The starting design is a nanobody for which no reliable placement emerges on its target, a CMP/dCMP-type deaminase domain-containing protein from Dothideomycetes. All structures and effects on binding described here are computed estimates, not measurements.

Target sequence: MSLEERTSPLHFMRLALTEAGRSPPKPTNFCVGACLVAHDSSPAAEVLTTGYTLECAGNTHAEQSCFIKLAQRYGCSVDVLGEKLAREFQTSAQQRASGDTDDGSSAEGLLALYTTMEPCNRRSAGNTPCVDRILALARADGTPVIRRVYVGVSEPETFVGVNLGRRRLTEAGIEVVHVAGLEEAILQVATAGHERKEEGS

Starting nanobody: QVQLVESGGGLVQAGGSLRLSCAASGSTLSFSIMGWYRQAPGKQRDFLAVIYSGGIAIYADSVKGRFTISRDNAKNTAYLQMNSLKVEDTAVYYCAAGRWGDDEIDYWGQGTQVTVSS

A model of the two together, with the target as the first chain:
């Protein structure tokens, strides 16, 4: 695998899809996978954490599992994870700004979340929607530390009219990008808990 | 309160065809994924097909080639065309739907009986 392939959005969406395949399948759930990636320097992009549906205690979504695991690695609660991440990547962005960049390219410290299915915006039973969790990972000024969300399957605008979750992300300055090419595989994995059984009960 | 309402079930001879419909009632919610399941007496619920709002459909191997799922996004309605029906297709057929980003299907219909006679 070339370096270009290992740093492409498609590569990380395939990683998220692999994580979705680890989700415990249940008849009514969707198996979703995610990874959080630091695109902080060429040639390397670093996978900070991965997550899948029901990986952590509770009714955890893939994005939430990512944040729980990363907070554990930093030895902090999820509530302060945004500040921890902001310090890590604010320092890189500050160094870029003081070093003058002539091309205006995106700097070190770009955090991107890859998720196989677009983050939810509705309240689930006792759980904060994943759009809210993404937005809560913020700097002191309220600016999200995640600057880009890659989605493997996104809702067509002609279907929903106004995608409120996507709009909330983009209004907060988060770029939402569809990674094309894996939609059928993602949906097959997502619905794996809807198992076809040929055996009698 | 959202309810999914199935219609189109009934009695049909083996080799025949039936078309099921599923419409949302009591809400204008858009469902990103709609699907069909069935349950024969004393058996677990079997997955048949799901269709995503972008048009991609996934089928169980047992019905691939015989059943076709489709949807009308403007009406938020899903359809299941069942051809070449067999006696073992006899079951209660349930419509199900989920919204984008959720980890579970939130809405289920009450079911419609399909009986295939030999």
């Amino acid at each position: 695998m070339s370096l270009e392939e290992r740093t492409s959005p498609l590569h990380f969406m395939r990683l998220a899809l692999t994580e979705a395949g680890r989700s415990p399948p249940k008849p009514t759930n969707f198996c979703v996978g995610a990874c959080l990636v630091a695109h902080d320097s060429s040639p390397a992009a670093e996978v900070l954490t991965t997550g899948y549906t029901l990986e952590c205690a509770g009714n955890t979504h893939a994005e939430q599992s990512c944040f729980i695991k990363l907070a554990q690695r930093y030895g902090c609660s999820v509530d302060v994870l945004g500040e921890k991440l902001a310090r890590e990547f604010q320092t890189s962005a500050q160094q870029r700004a003081s070093g003058d960049t002539d091309d205006g390219s995106s700097a070190e410290g770009l955090l991107a979340l890859y998720t196989t299915m677009e983050p939810c915006n509705r309240r689930s039973a006792g759980n904060t929607p994943c759009v809210d969790r993404i937005l809560a990972l913020a700097r002191a000024d309220g600016t999200p530390v995640i600057r880009r969300v890659y989605v493997g399957v996104s809702e067509p605008e002609t279907f929903v009219g106004v995608n409120l979750g996507r709009r909330r992300l983009t209004e907060a300055g988060i770029e939402v990008v569809h990674v094309a090419g894996l939609e059928e595989a993602i949906l097959q994995v997502a619905t794996a808990g809807h198992e076809r059984k040929e055996e009698g009960s | 309160q959202v309810q999914l309402v199935e219609s189109g079930g009934g009695l049909v001879q083996a080799g025949g065809s039936l078309r099921l419909s599923c419409a949302a009632s009591g809400s204008t919610l858009s469902f990103s994924i709609m699907g069909w399941y069935r349950q024969a007496p004393g058996k677990q619920r079997d997955f048949l097909a799901v269709i995503y709002s972008g048009g991609i459909a996934i089928y169980a191997d047992s019905v691939k080639g015989r059943f076709t799922i489709s949807r009308d996004n403007a009406k938020n309605t899903a359809y299941l065309q069942m051809n070449s029906l067999k006696v073992e297709d006899t079951a209660v057929y349930y419509c199900a739907a989920g919204r984008w980003g959720d980890d579970e299907i939130d809405y289920w219909g009450q079911g419609t009986q399909v009986t295939v006679s030999s």

Numbering is sequential along each chain, not by an antibody scheme. All mutations are in the binder, and each variant is compared with the parent sequence, the best design up to that point.

Variant 1 mutates threonine 28 to tryptophan in CDR1 and tryptophan 100 to proline in CDR3. Neither original residue has an assignable partner. Should these mutations be adopted, the target is predicted to be held more weakly. The binder remains unplaced, so contacts cannot explain the loss.

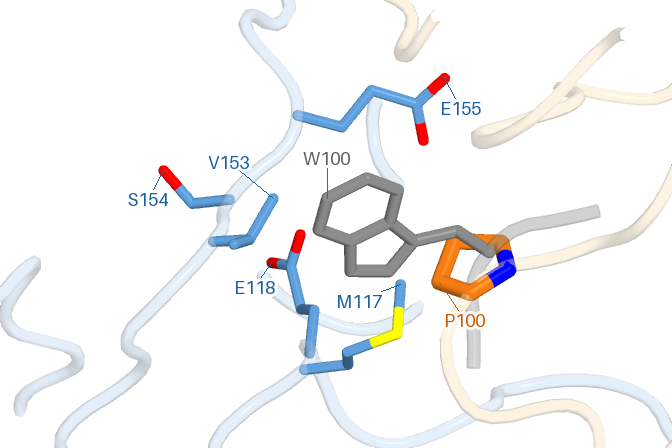
Tryptophan 100 to proline near target Met117, Glu118 and Glu155, with the old side chain gray, the new one orange and target residues blue. Only one of the repeated predictions is pictured each time, with dashes for its possible hydrogen bonds; only those that persist from model to model count as bonds in the text.

Variant 2 mutates serine 53 to threonine in CDR2 and glycine 101 to methionine in CDR3, both without known partners. Against the parent sequence, it likely loses on predicted binding. Both mutations add bulk, but no dependable pose shows whether that matters.

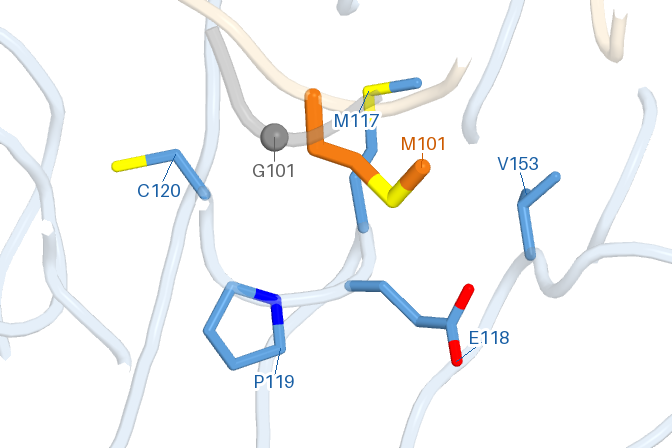
Glycine 101 to methionine, with target Met117, Glu118, Pro119 and Cys120.

Variant 3 mutates arginine 99 to serine and glutamate 104 to tyrosine, removing two CDR3 charges with no defined contacts. The modelled complex seems more loosely bound. Placement is still uncertain and the cause unknown, and the starting design remains the parent sequence.

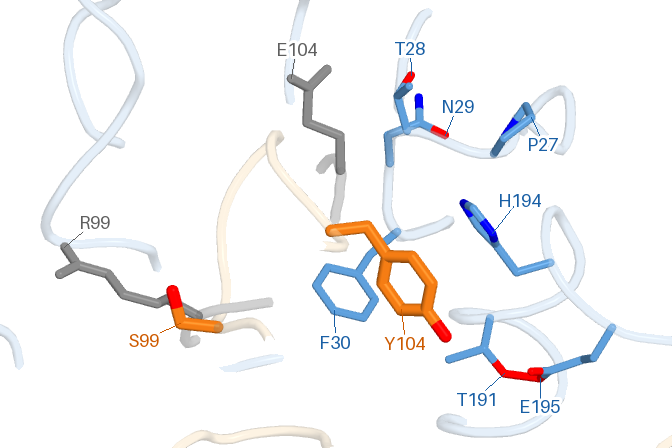
Arginine 99 to serine and glutamate 104 to tyrosine, with target Thr28, Phe30, His194 and Glu195.

Variant 4 mutates tyrosine 52 to asparagine in CDR2 and glycine 98 to lysine in CDR3, again at positions without established contacts. With these adopted, the target is expected to be held more tightly, and both are carried forward. A defined pose appears, with Asn52 against target Leu187 and Lys98 against target Phe30. Lysine's long hydrocarbon stem can cover an aromatic ring, and asparagine may fit more easily than tyrosine, but their contributions cannot be separated.

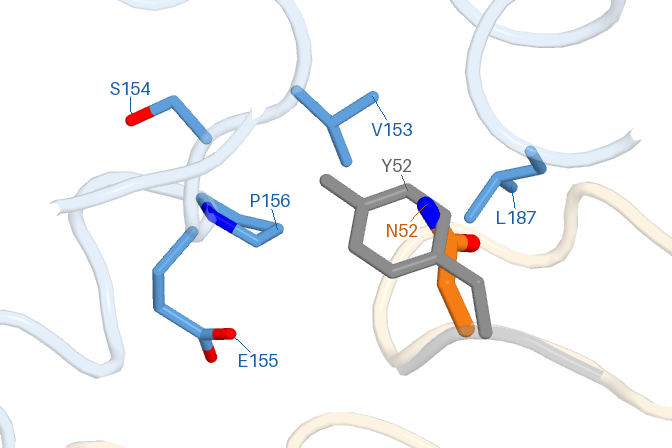
Tyrosine 52 to asparagine, with target Val153, Ser154, Glu155 and Leu187.

Variant 5 mutates serine 53 to asparagine, glycine 54 to aspartate and aspartate 102 to proline. In the parent sequence, Ser53 hydrogen-bonds to target Glu155, Gly54 grazes target Pro156, and Asp102 forms a salt bridge with target Arg122. The variant likely loses on computed binding. Its pose is unresolved, perhaps because it gives up the salt bridge while crowding CDR2.

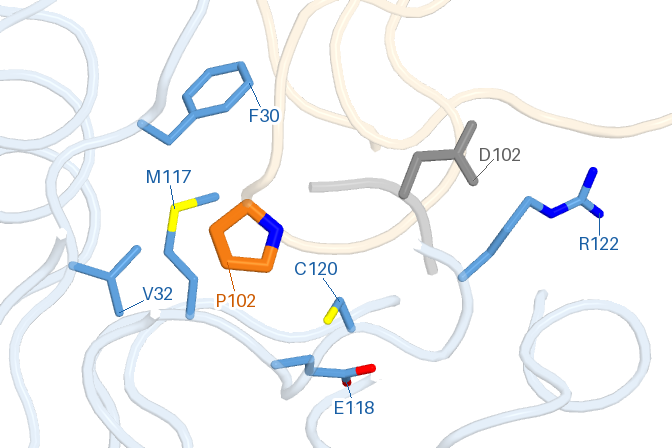
Aspartate 102 to proline, laid onto the earlier design's pose, with target Phe30, Cys120 and Arg122.

Variant 6 mutates arginine 99 to lysine and glycine 101 to tyrosine. Arg99 lies near the like charge of target Arg122, and Gly101 makes main-chain hydrogen bonds with the backbone of target Asn121 and Arg122. The predicted complex seems more loosely bound. No reliable pose remains. Lysine keeps the unfavorable charge, and a ring at 101 plausibly obstructs the close approach of the two backbones.

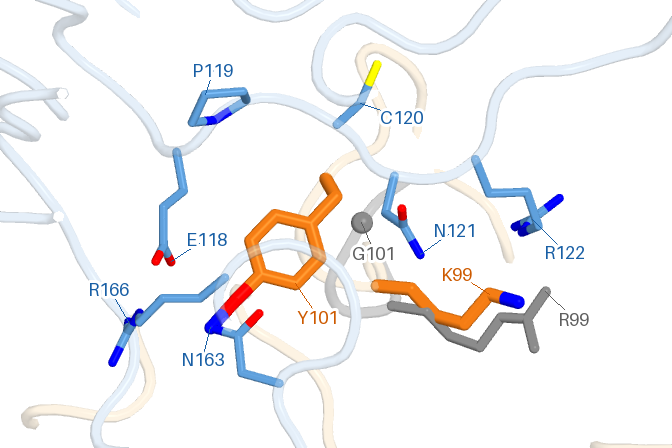
Arginine 99 to lysine and glycine 101 to tyrosine, with target Cys120, Asn121, Arg122 and Asn163.

Variant 7 mutates threonine 28 to tryptophan, tryptophan 100 to proline and aspartate 102 to tyrosine. Binder Thr28 has no lasting contact, Trp100 lies against target Glu118, Ser154, Glu155 and Asn163, and Asp102 pairs with target Arg122. With all three adopted, a tighter hold is predicted, and this becomes the parent sequence. Trp28 stays clear of the target, Pro100 rests on target Glu155, and Tyr102 both packs against and hydrogen-bonds to target Arg122. Proline may stiffen the loop while tyrosine compensates for the lost salt bridge. The first two mutations lost in variant 1, so their value appears to depend on context.

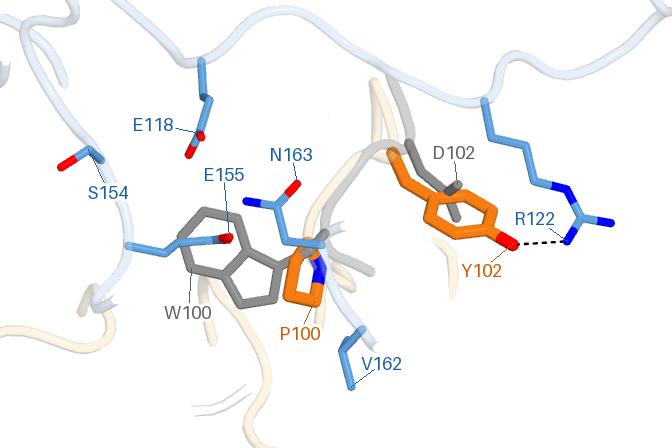
Tryptophan 100 to proline and aspartate 102 to tyrosine, with target Glu118, Arg122, Glu155 and Asn163.

Variant 8 mutates glycine 101 to leucine and tyrosine 102 to leucine. Gly101 pairs with the target backbone at Asn121 and Arg122, and Tyr102 engages that arginine. Against the parent sequence, it likely loses heavily on predicted binding. The binder no longer settles in place, consistent with a lack of room at 101, although the tyrosine's hydrogen bond is also removed.

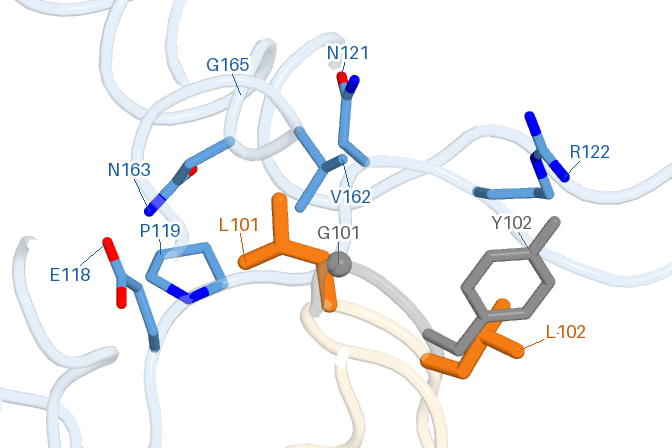
Glycine 101 and tyrosine 102 each to leucine, with target Glu118, Asn121, Arg122 and Asn163.

Variant 9 mutates serine 53 to glycine, isoleucine 56 to asparagine and glycine 101 to leucine. Ser53 rests on target Pro156, Ile56 covers Glu183, Glu184 and Leu187 on a target helix, and Gly101 makes its backbone bonds. The modelled complex seems much more loosely bound. It has no trustworthy pose; reduced CDR2 packing may compound the bulk at 101.

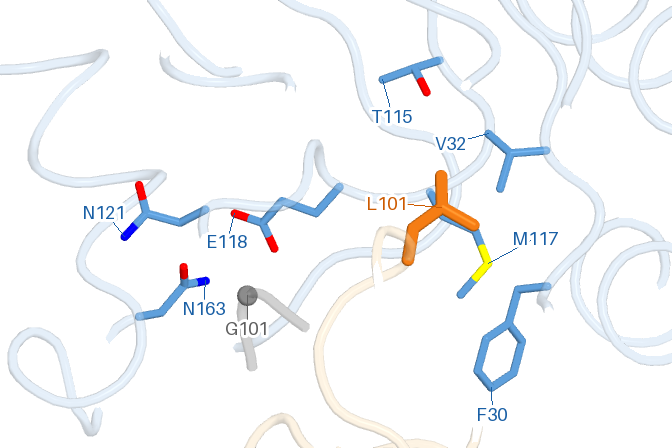
Glycine 101 to leucine, laid onto the earlier design's pose, with target Met117, Glu118, Asn121 and Asn163.

Variant 10 mutates serine 30 to methionine in CDR1 and asparagine 52 back to tyrosine. Ser30 brushes target Phe159, and Asn52 lies against target Leu187. Should these be adopted, the target is expected to be held far more weakly. Met30 finds no stable partner, and binder Ser32 leaves target Glu155. Yet Tyr52 packs against target Val153 and Leu187 and bonds to the Ser154 backbone, while binder Asp103 and Glu104 gain hydrogen bonds to target Ser124. These contacts do not readily explain so large a loss.

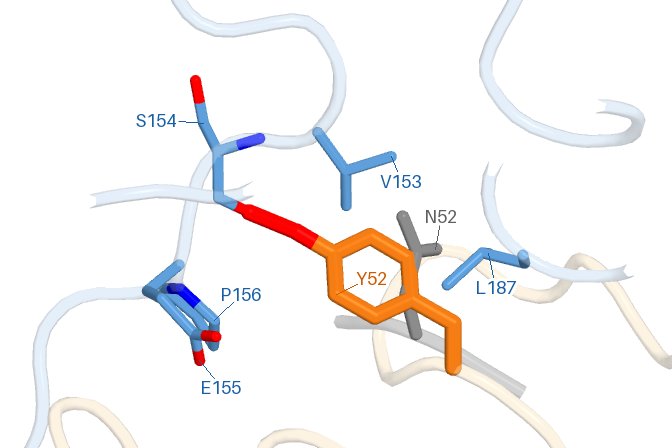
Asparagine 52 to tyrosine, with target Val153, Ser154 and Leu187.

Variant 11 mutates isoleucine 58 to tyrosine in CDR2 and glutamate 104 to asparagine in CDR3. Ile58 sits on target Glu184, Leu187 and Gln188, while Glu104 only skims target Thr28, Phe30 and Ser124. The variant likely wins on predicted binding and becomes the parent sequence. Tyr58 still covers Leu187 and Gln188 and hydrogen-bonds to target Glu195, and Asn104 bonds to the backbone of target Thr28. Framework Asp46 and Phe47 gain contacts with target Arg196 and Thr191, respectively, although binder Ile33 loses packing on target Phe30, as do Asn52 and Ile56 on target Leu187. The added polar anchors probably outweigh those losses.

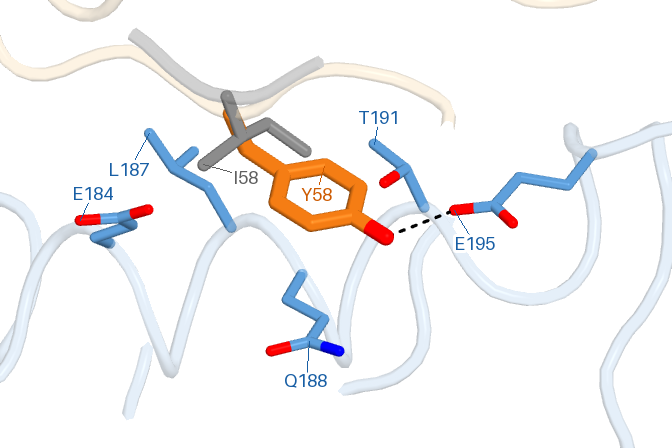
Isoleucine 58 to tyrosine, with target Glu184, Leu187, Gln188 and Glu195.

Variant 12 mutates serine 32 to tyrosine and isoleucine 33 to leucine in CDR1. Ser32 rests on target Glu155, and Ile33 lightly contacts target Phe30, Met117 and Leu187. The computed complex seems far more loosely bound. The binder takes a different pose, with Tyr32 hydrogen-bonded to target Glu155 and Leu33 against target Thr28. The original arrangement may not accommodate the altered shapes.

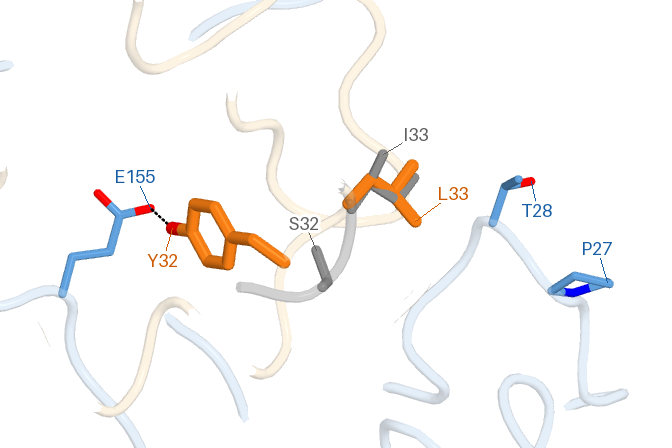
Serine 32 to tyrosine and isoleucine 33 to leucine, the old binder laid onto the new pose, with target Pro27, Thr28 and Glu155.

Variant 13 mutates serine 32 to alanine and aspartate 103 to serine. Ser32 contacts target Glu155, while Asp103 hydrogen-bonds to target His61 and packs against it, Cys120 and Arg123. With these adopted, a much weaker hold is predicted. The pose changes, Ala32 has no consistent partner, and Ser103 only grazes target Cys120 and Arg122. A carboxylate probably suits this histidine and arginine neighborhood, though losing the hydroxyl at 32 may also matter.

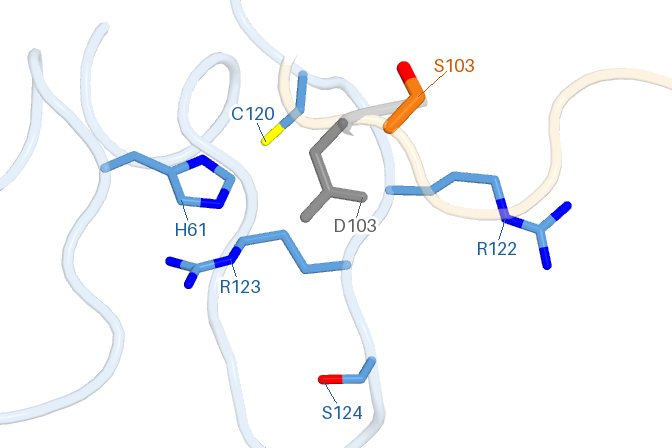
Aspartate 103 to serine, with target His61, Cys120, Arg122 and Arg123.

Variant 14 mutates isoleucine 33 to valine and tyrosine 102 to serine. Ile33 makes its light contacts, and Tyr102 lies against target Arg122. Against the parent sequence, it likely loses on modelled binding. Val33 packs on target Phe30, but Ser102 merely brushes Phe30 and Cys120. Despite gains at binder positions 52, 53 and 73, Asp46, Phe47 and Gly101 each lose a hydrogen bond to the target backbone. Serine may be too small to cover the arginine and steady the loop.

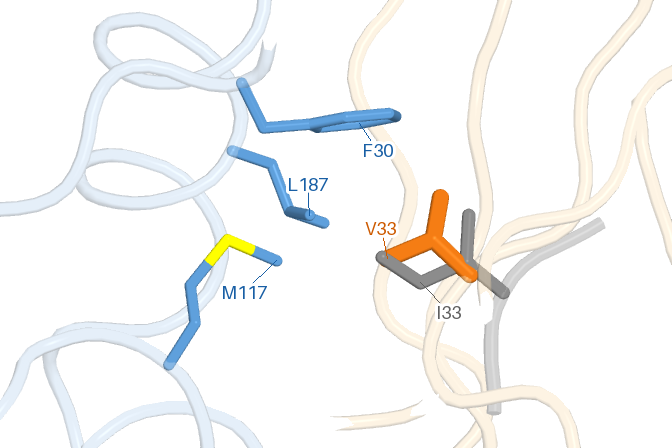
Isoleucine 33 to valine, with target Phe30, Met117 and Leu187.

Variant 15 mutates asparagine 52 to valine and glycine 101 to tyrosine. Asn52 skims target Val153, Glu183 and Leu187, and the Gly101 backbone bonds to target Asn121, Arg122 and Glu155. The predicted complex seems much more loosely bound. Its placement is unreliable, again suggesting crowding at 101, though valine may contribute.

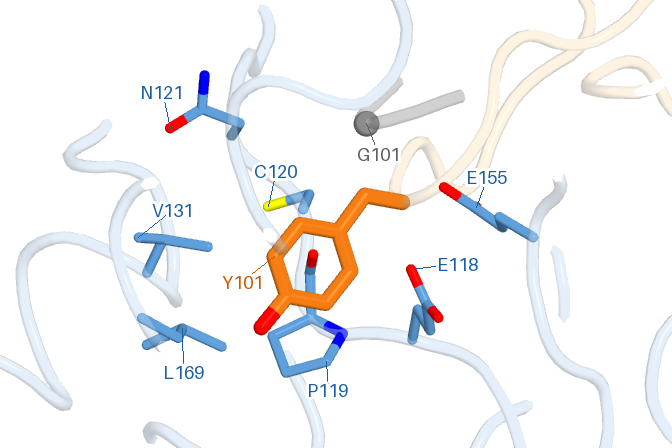
Glycine 101 to tyrosine, laid onto the earlier design's pose, with target Glu118, Cys120, Asn121 and Glu155.

Variant 16 mutates leucine 29 to glutamate in CDR1, asparagine 52 to aspartate and tyrosine 102 to leucine. Leu29 has no regular partner, Asn52 skims the same three residues, and Tyr102 covers target Arg122. Should these be adopted, the target is expected to be held about equally tightly, so the parent sequence stays. Glu29 grazes target Gly161, and Leu102 still covers Arg122. Asp52 packs against target Val153 and bonds to the Ser154 backbone, but approaches the like charge of target Glu183. New CDR1 and CDR2 contacts may offset lost framework hydrogen bonds. Leucine's tolerance at 102 points toward position 101 as the main problem in variant 8.

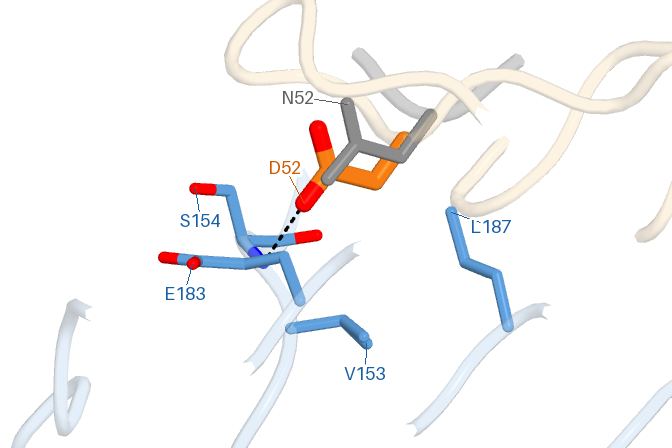
Asparagine 52 to aspartate, with target Val153, Ser154, Glu183 and Leu187.

The best design overall is variant 11, with a confidently modelled interface and far better predicted binding than the start. It carries Trp28, Asn52, Tyr58, Lys98, Pro100, Tyr102 and Asn104.

Final nanobody: QVQLVESGGGLVQAGGSLRLSCAASGSWLSFSIMGWYRQAPGKQRDFLAVINSGGIAYYADSVKGRFTISRDNAKNTAYLQMNSLKVEDTAVYYCAAKRPGYDNIDYWGQGTQVTVSS

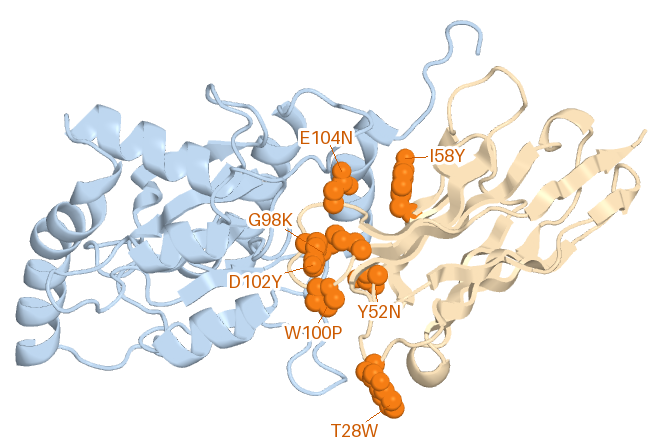
The whole final complex, with the target pale blue, the binder pale orange and side chains that differ from the start as orange spheres.

For this target, the predictions favor a CDR3 that fits closely against the loops. Gly101 pairs with the target backbone at Asn121 and Arg122, flanked by compact Pro100 and a side chain at 102 large enough to cover Arg122, such as tyrosine or leucine. Binder Asp103 engages target His61, Asn104 bonds to the target Thr28 backbone, and Lys98 forms a salt bridge with target Glu155 while sharing target Phe30 with Ile105.

Along the target's 183–196 stretch, they favor hydrophobic and aromatic side chains, some with hydrogen-bonding tips: binder Val50, Ile56 and Tyr58, backed by framework Tyr37 and Phe47, with Asp46 reaching target Arg196. Small polar residues appear to suit binder positions 30, 32, 52 and 53, around the target's 153–159 loop.

The predictions argue most consistently against bulk at 101, and more tentatively against replacing Ser32 or Asp103, shrinking 102 to serine, or placing tyrosine or valine at 52. Every variant combines mutations, so these preferences remain inferences.